Shaping a minibinder against a Duganella DUF551 protein

A tyrosine, with its broad ring and hydrogen-bonding hydroxyl, stands where a helix gives way to a long loop in our target, a DUF551 domain-containing protein from Duganella. The sequence used here may be just one domain of that protein.

Target sequence: MFSISFPPIESEVIKFAHKWTEKLVAKDYKAAHEMLRYVAEHPGPSWAHGPNELRGWISNYGSDIPIDDEPNYVVTSISTAAGDRWDNYLDLKPDNEHYSDYVGRLDWWLPLNGEWSNLQASFDLAQVRSCVALF

The 66-residue starting minibinder: PKPRKYSDEELDRIIDEALARIRAALAAGDRARARAIFKAMAKLFTDNGIPHDDEYRDLILEYLAQ

Structure prediction before any mutation:
């Protein structure tokens, strides 16, 4: 079980995102889902709610509602992805306009079917006791 | 942030036209055509970083209920 200690450090957040992506490459959607810590007051995106939701969101190229089986997208290795990757966005600071335990945001681009894609996982980062949760 | 391919005005027009085509395809019982347009719209939303339209969601749920 992976966790990040508070306060958030940029390299640790990026390392967490890489490990999360490795679970997706392995098609272990349960493990990928379990890395995310859902905070009850902050519902998060639909794909973070369960392993099947995560798989469906990826398979249907960002659609919340699947349209049967075609085309099926899967996350593939970052190290071998073809094409150009958009820059990730990472901002690690509190923001009272969000909520009191908010400590950052990560926008993370995903390679699909061997190529960099326009599919982006957007995470809020929140303090949960002595840890930082991504959701 | 990812740069958009289309202006807001262009996207609104493209979305409205696609929704009209879906409504026509559903009315004609042409499920293959409706499905193709739904998939093109999902790609458009993701490629341009925009949320799914409420009418799009309603129409896809109608399609899937059949």
């Amino acid at each position: 079980m992976f966790s990040i200690s508070f306060p958030p450090i940029e390299s640790e957040v990026i390392k967490f995102a890489h490990k999360w992506t490795e679970k997706l490459v392995a098609k272990d959607y349960k493990a990928a889902h379990e890395m995310l810590r859902y905070v009850a007051e902050h519902p998060g995106p639909s794909w973070a709610h369960g392993p099947n939701e995560l798989r469906g969101w990826i398979s249907n190229y960002g659609s919340d509602i699947p349209i049967d089986d075609e085309p099926n997208y899967v996350v593939t290795s970052i190290s071998t992805a073809a094409g150009d990757r958009w820059d990730n966005y990472l901002d690690l600071k509190p923001d009272n306009e969000h909520y009191s335990d908010y400590v950052g945001r990560l926008d993370w681009w995903l390679p699909l079917n061997g190529e960099w894609s326009n599919l982006q996982a957007s995470f809020d980062l929140a303090q949960v006791r002595s840890c930082v949760a991504l959701f | 942030p990812k740069p958009r391919k289309y202006s807001d005005e262009e996207l609104d027009r493209i979305i409205d036209e696609a929704l009209a085509r879906i409504r026509a395809a559903l009315a004609a019982g042409d499920r293959a055509r409706a499905r193709a347009i739904f998939k093109a719209m999902a790609k458009l939303f993701t490629d341009n970083g925009i949320p799914h339209d409420d009418e799009y969601r309603d129409l896809i749920l109608e399609y899937l209920a059949q």

All structures and binding effects here come from computation, and none from experiment. Each trial makes its swaps in the best design so far and is judged against it. Swaps always refer to binder residues.

Trial 1. Q: Is the binder predicted to be worse after K39->L + H52->Q than at the start? A: No, it is predicted to bind far better. The starting design has no reliable placement on the target, but this one does. L39, in the binder's second helix, rests against target N60, I67 and N72. Q52, in a binder loop, lies along target S63 and D64 and hydrogen-bonds to the backbone of G62 and D64. Leucine plausibly suits the greasy I67 and glutamine the polar backbone, though the credit cannot be divided. Both swaps are kept.

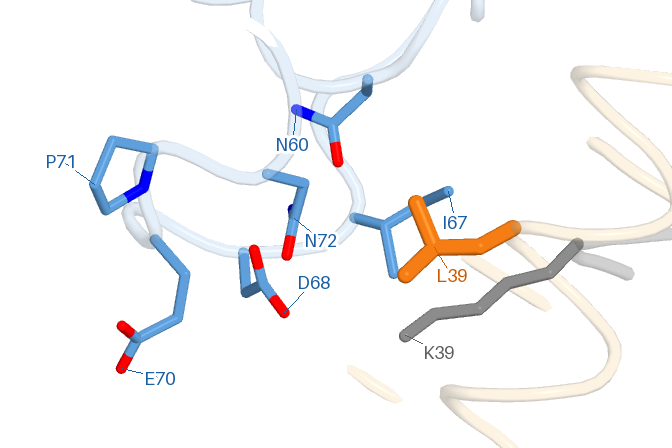
K39->L near target N60, I67 and N72, with the old side chain gray, the new one orange and target residues blue. Each close-up shows one of several predicted models, with close polar atoms joined by dashes; the description keeps to bonds found in a majority of the models.

Trial 2. Q: Would the L61->A + L64->A variant be expected to bind better or worse than the best design so far? A: Much worse, with no dependable pose. In the binder's third helix, L61 leans on target I65, while L64 only grazes I65, P66 and I67. Shortening both probably strips nonpolar cover from this patch, and may also loosen the binder's own fold. The leucines stay.

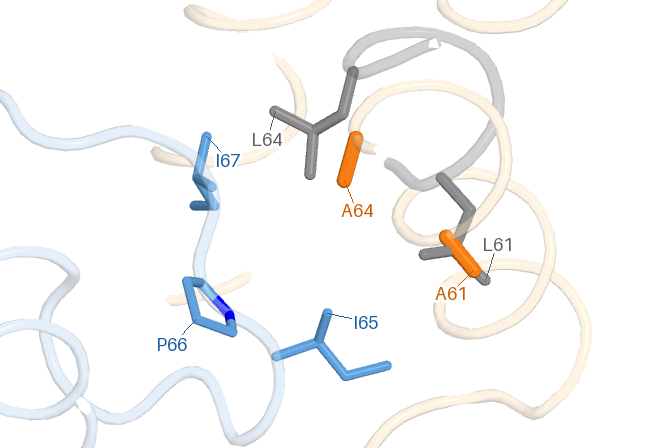
L61->A + L64->A beside target I65, P66 and I67.

Trial 3. Q: In your opinion, does D47->T push the predicted affinity up or down? A: Down, sharply. D47, in the binder's second helix, hydrogen-bonds to target Y61 and N118. With threonine, the model cannot place the binder with any certainty. A neutral, branched side chain is probably a poor stand-in for a carboxylate, whose oxygens can accept hydrogen bonds from different directions.

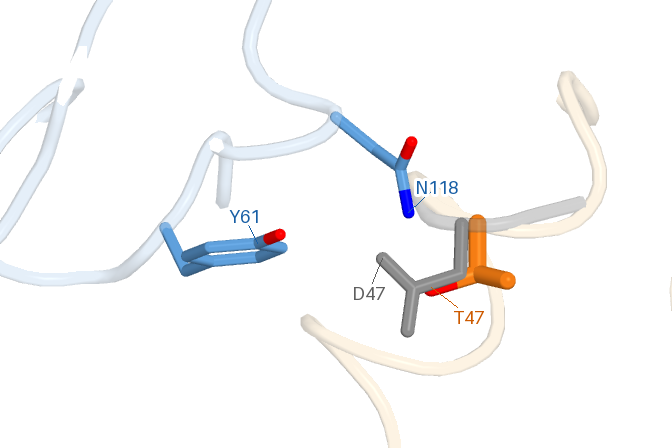
D47->T near target Y61 and N118, with the variant laid onto the earlier design's pose.

Trial 4. Q: Does R35->M + Y63->F leave predicted binding intact? A: No, it impairs it severely, and the pose becomes uncertain. Binder R35, in the second helix, forms a salt bridge with target D68 and a hydrogen bond with N72, and methionine can replace neither well. Binder Y63, in the third helix, touches target I67, and phenylalanine keeps its ring but drops the hydroxyl. The lost charge is a natural suspect, but this pair cannot prove it.

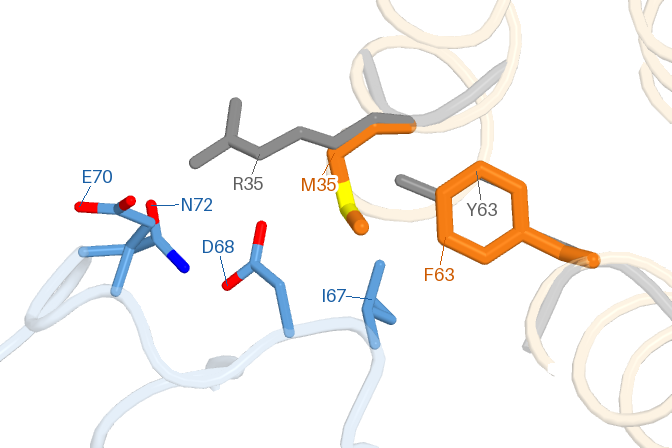
R35->M + Y63->F near target I67, D68 and N72, with the variant laid onto the earlier design's pose.

Trial 5. Q: Would the R35->E variant be predicted to bind more weakly than the best design so far, or more strongly? A: Much more weakly, most likely. Binder E35 merely brushes target I67 and D68, without arginine's salt bridge or its hydrogen bond to N72. Farther off, binder D47 loses its close fit against target N118, and binder Y56 its hydrogen bond to target S63. Together with the methionine variant, this suggests that target D68 wants a positive partner.

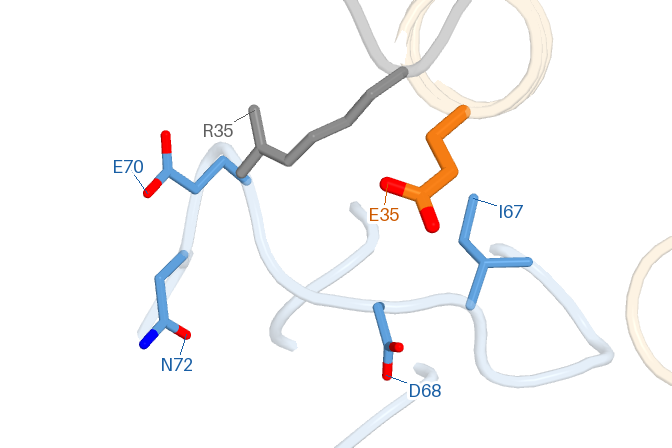
R35->E beside target I67, D68, E70 and N72.

Trial 6. Q: Is this a worse binder in the model after D47->N than the best design so far is? A: Yes, far worse, and no convincing complex emerges. Asparagine has nearly the shape of aspartate, but is neutral and trades an accepting oxygen for a donating amide nitrogen. The bonds to target Y61 and N118 therefore seem to need the carboxylate itself.

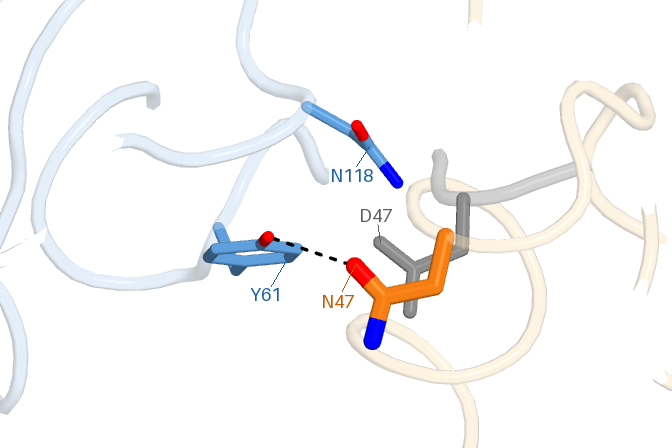
D47->N beside target Y61 and N118.

Trial 7. Q: Would the D47->I variant be expected to bind better or worse than the best design so far? A: Far worse, again without a settled pose. Isoleucine's side chain cannot hydrogen-bond to target Y61 or N118 at all. Hydroxyl, amide and hydrocarbon replacements all fare badly, and the charged carboxylate is what they all lack. D47 stays.

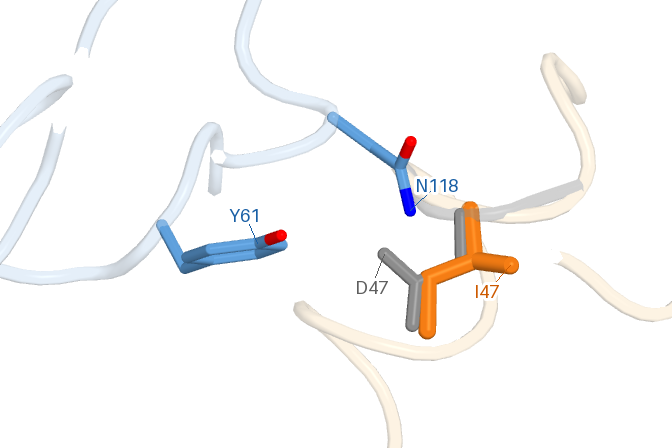
D47->I near target Y61 and N118, with the variant laid onto the earlier design's pose.

Trial 8. Q: Which way do you think K2->A moves the predicted affinity, up or down? A: Neither direction, it seems. K2, in the binder's N-terminal loop, lies against target W86, whereas alanine makes only glancing contact with W109 and N118. The lysine's length and charge appear dispensable, but removing them gains nothing, so the swap is not kept.

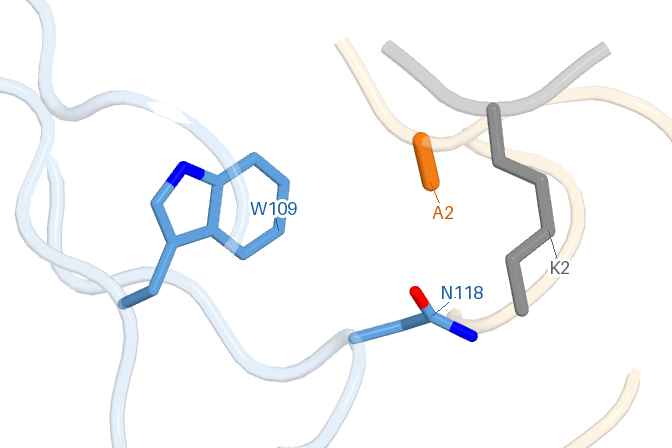
K2->A near target W109 and N118, with the old binder laid onto the new pose.

Trial 9. Q: Does R57->H leave modelled binding intact? A: Yes, and it improves it. R57, in the binder's third helix, makes a salt bridge with target D64 and touches I65. Histidine hydrogen-bonds to D64 instead and nestles against both residues. Binder I60 also gains contact with target I67, while binder A42 loses touch with target S63. A compact polar ring may fit here better than a long, flexible cation. H57 is carried forward.

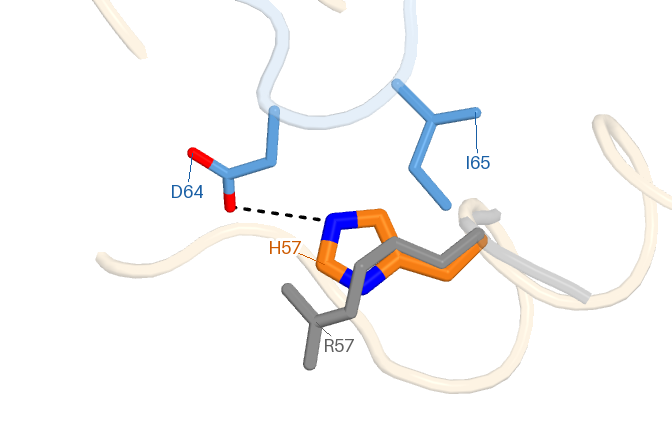
R57->H beside target D64 and I65.

Trial 10. Q: Would the P51->E variant be predicted to bind more weakly than the best design so far, or more strongly? A: Probably neither; they are roughly equal. Neither side chain at this binder loop position holds a lasting contact with the target. Elsewhere, binder R35, A42 and T46 settle against target D68, S63 and N118 respectively, while binder K2 lets go of target W109 and binder I60 of target I67. The reshuffle brings no net benefit, and P51 stays.

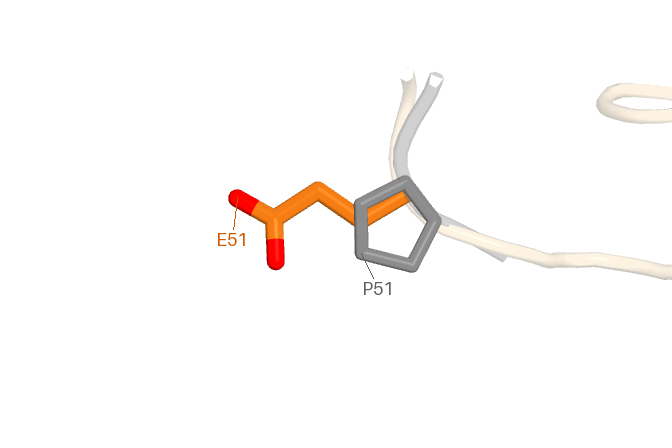
P51->E, with no target residue close enough to be drawn.

Trial 11. Q: Is the binder expected to be worse after K2->P than the best design so far is? A: No, it is predicted to bind about the same. Binder K2 by now touches target W86, W109 and N118 and hydrogen-bonds to the N118 backbone. Proline keeps the same neighbors without that bond, and binder H57 loses its hold on target D64. Proline rings often sit well against tryptophan, which may offset the losses. The swap is not adopted in this trial.

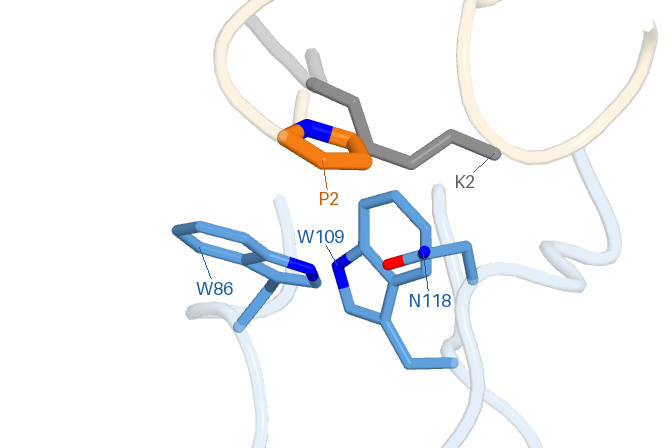
K2->P beside target W86, W109 and N118.

Trial 12. Q: Would the T46->V + Y63->L variant bind better or worse in the model than the best design so far? A: Much worse, with no trustworthy placement. T46, in the binder's second helix, fits against target Y61 and L119 and hydrogen-bonds to the Y61 backbone. Valine copies its shape but lacks the hydroxyl. Binder Y63 only skims target I67 here, so the missing hydrogen bond is a tempting explanation, but the loss of the tyrosine may matter too.

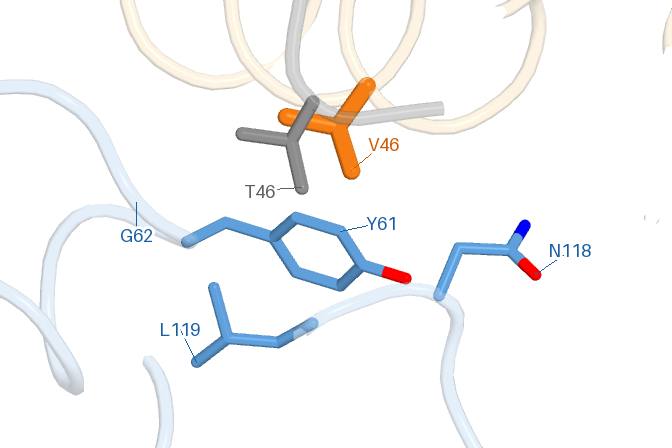
T46->V beside target Y61, G62, N118 and L119.

Trial 13. Q: Would you say P1->G + K2->P pushes the predicted affinity up or down? A: Up. Binder P1 has no persistent target contact, while G1 lightly touches target W86 and W109. Binder P2 sits against W86, W109 and N118, giving up the lysine's backbone hydrogen bond. Since K2->P alone makes little difference, the gain appears to need the glycine, alone or in partnership. Perhaps a small, flexible first residue lets the proline settle. Both swaps are kept.

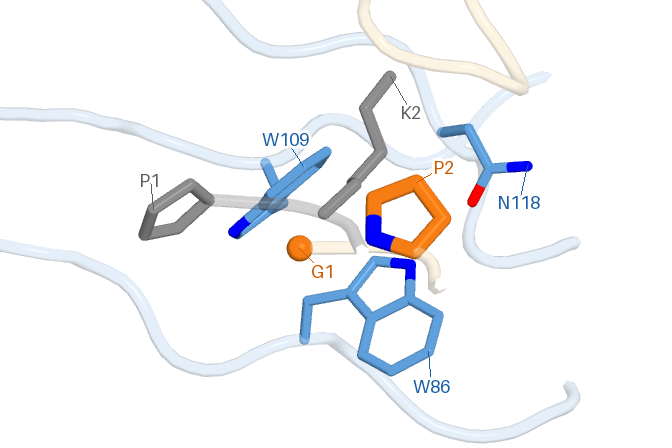
P1->G + K2->P beside target W86, W109 and N118.

Trial 14. Q: Does A42->V leave predicted binding intact? A: No, it impairs it badly, and the model finds no firm docking position. A42, in the binder's second helix, sets its methyl group against target S63. There may be no room for a branched side chain so near the target loop, and valine is also less comfortable in a helix. The alanine stays.

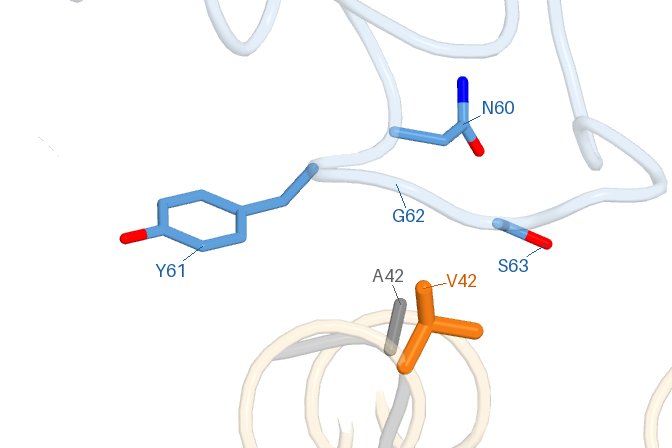
A42->V near target N60, Y61, G62 and S63, with the variant laid onto the earlier design's pose.

Trial 15. Q: Would the H57->F + Y63->M variant be expected to bind more weakly than the best design so far, or more strongly? A: Far more weakly, most likely, with the pose in doubt. Phenylalanine keeps a ring at binder position 57 but cannot make histidine's hydrogen bond to target D64. Methionine removes the ring that binder Y63 lays against target I67. Either could be responsible. Every variant that replaces Y63 fares badly, but each also carries another swap.

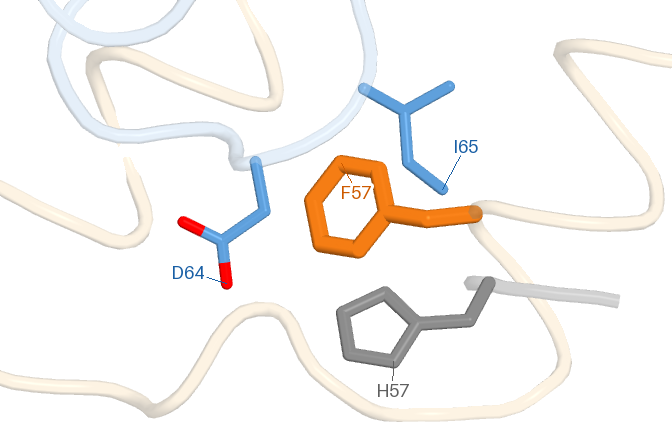
H57->F beside target D64 and I65.

Trial 16. Q: Is the binder predicted to be worse after K43->R + L64->G than the best design so far is? A: Yes, far worse, and it docks in a different way. K43, in the binder's second helix, lies against target Y61, whereas R43 hydrogen-bonds to the backbone of target G62. Binder L64 touches target I67, but G64 keeps no regular contact. Glycine may fray the third helix, or arginine may favor the altered pose. Neither swap is retained.

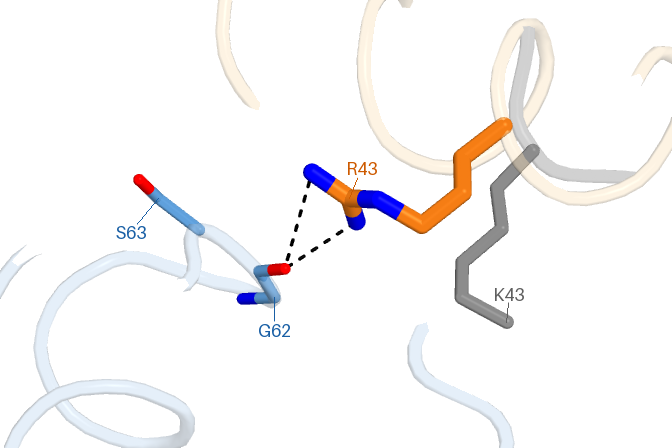
K43->R near target G62 and S63, with the old binder laid onto the new pose.

Trial 17. Q: Would the F38->L variant be predicted to bind better or worse than the best design so far? A: Better. Both side chains reach from the binder's second helix to target I67, and elsewhere binder Y56 loses its hydrogen bond to target S63. The contacts alone do not explain the gain. The smaller leucine may simply fit more easily among the side chains around I67. L38 is carried forward.

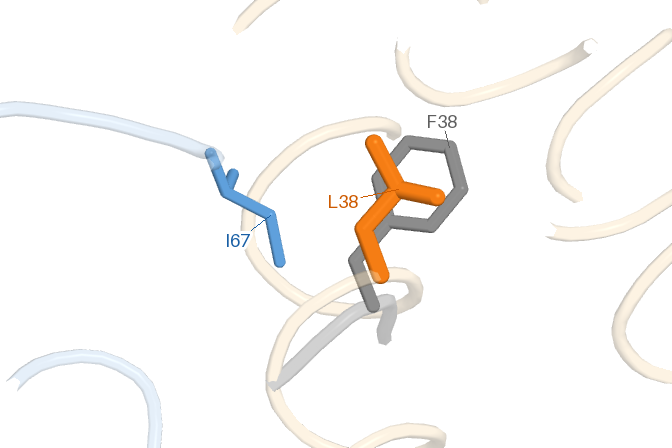
F38->L beside target I67.

Trial 18. Q: What is your guess for L38->R: does the predicted affinity go up or down? A: Down, a long way. Arginine still touches target I67, but binder L39 and Y63 both lose contact with it. Binder R35 moves snugly against target D68 and binder L39 against N72, without making up the loss. A charge probably disrupts the nonpolar cluster that both phenylalanine and leucine can join. L38 stays.

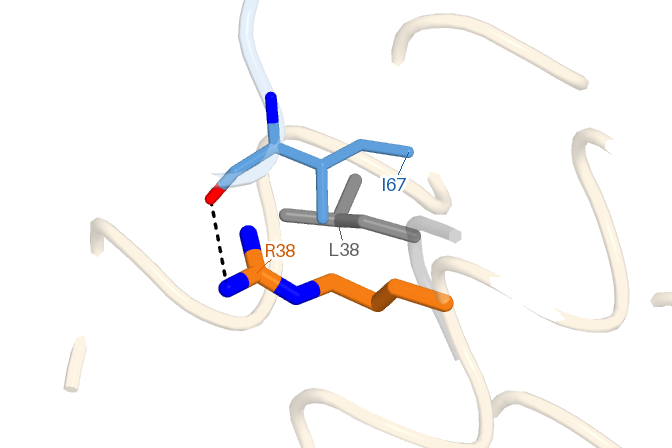
L38->R beside target I67.

Trial 19. Q: Does T46->R leave modelled binding intact? A: No, it impairs it greatly, leaving no credible pose. Threonine tucks against target Y61 and L119 while hydrogen-bonding to the Y61 backbone. Arginine can donate hydrogen bonds too, but is probably too long for this spot. Alongside the valine variant, this suggests a need for something both small and polar. T46 stays.

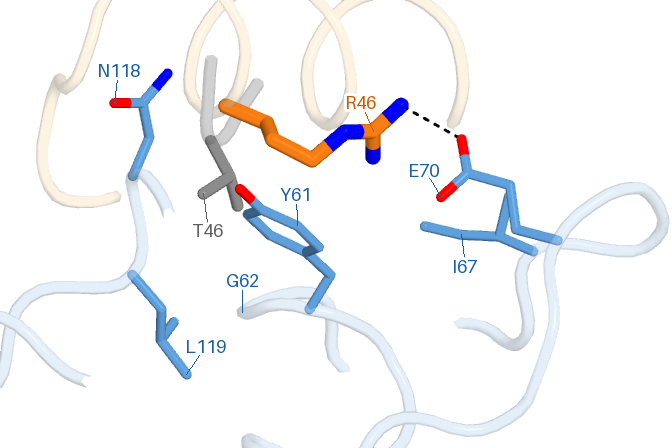
T46->R among target Y61, G62, I67, E70, N118 and L119.

The best design overall is that of trial 17, carrying P1->G + K2->P + F38->L + K39->L + H52->Q + R57->H. It is predicted to bind far better than the start, with a confidently modelled interface.

Final sequence: GPPRKYSDEELDRIIDEALARIRAALAAGDRARARAILLAMAKLFTDNGIPQDDEYHDLILEYLAQ

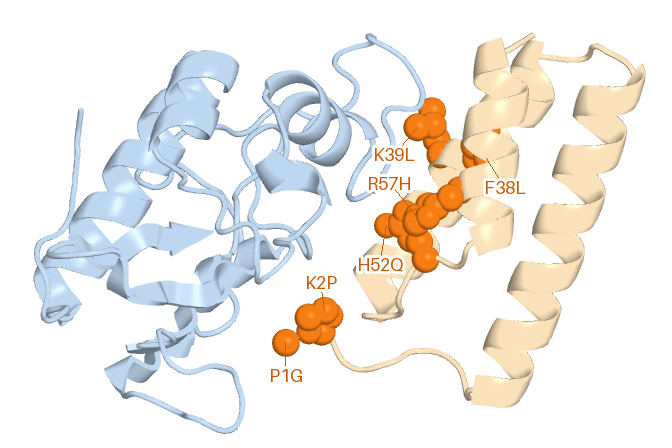
The whole final complex, with the target pale blue, the binder pale orange and side chains that differ from the start as orange spheres.

What does this target want from a binder? The predictions favor nonpolar cover for target I65 and I67, supplied by binder L38, L39, I60, L61 and Y63. At position 38, leucine is preferred to phenylalanine, and arginine is best avoided. Around that patch they favor specific polar partners: binder R35 for target D68 and N72, binder D47 for target Y61 and N118, and binder T46 for the target's Y61 backbone. Binder Q52 follows the target backbone at G62 and D64, and histidine does better than arginine at binder position 57, facing target D64. At the binder's N-terminus, glycine followed by proline is favored, with P2 against target W86, W109 and N118 and P3 against W86.

The predictions argue against replacing the carboxylate at binder position 47, even with an amide, against reversing the charge at 35, and against enlarging A42 or T46. Binder K43, beside target Y61, is also safest left alone, as are L61, Y63 and L64, though the evidence for these comes only from paired swaps.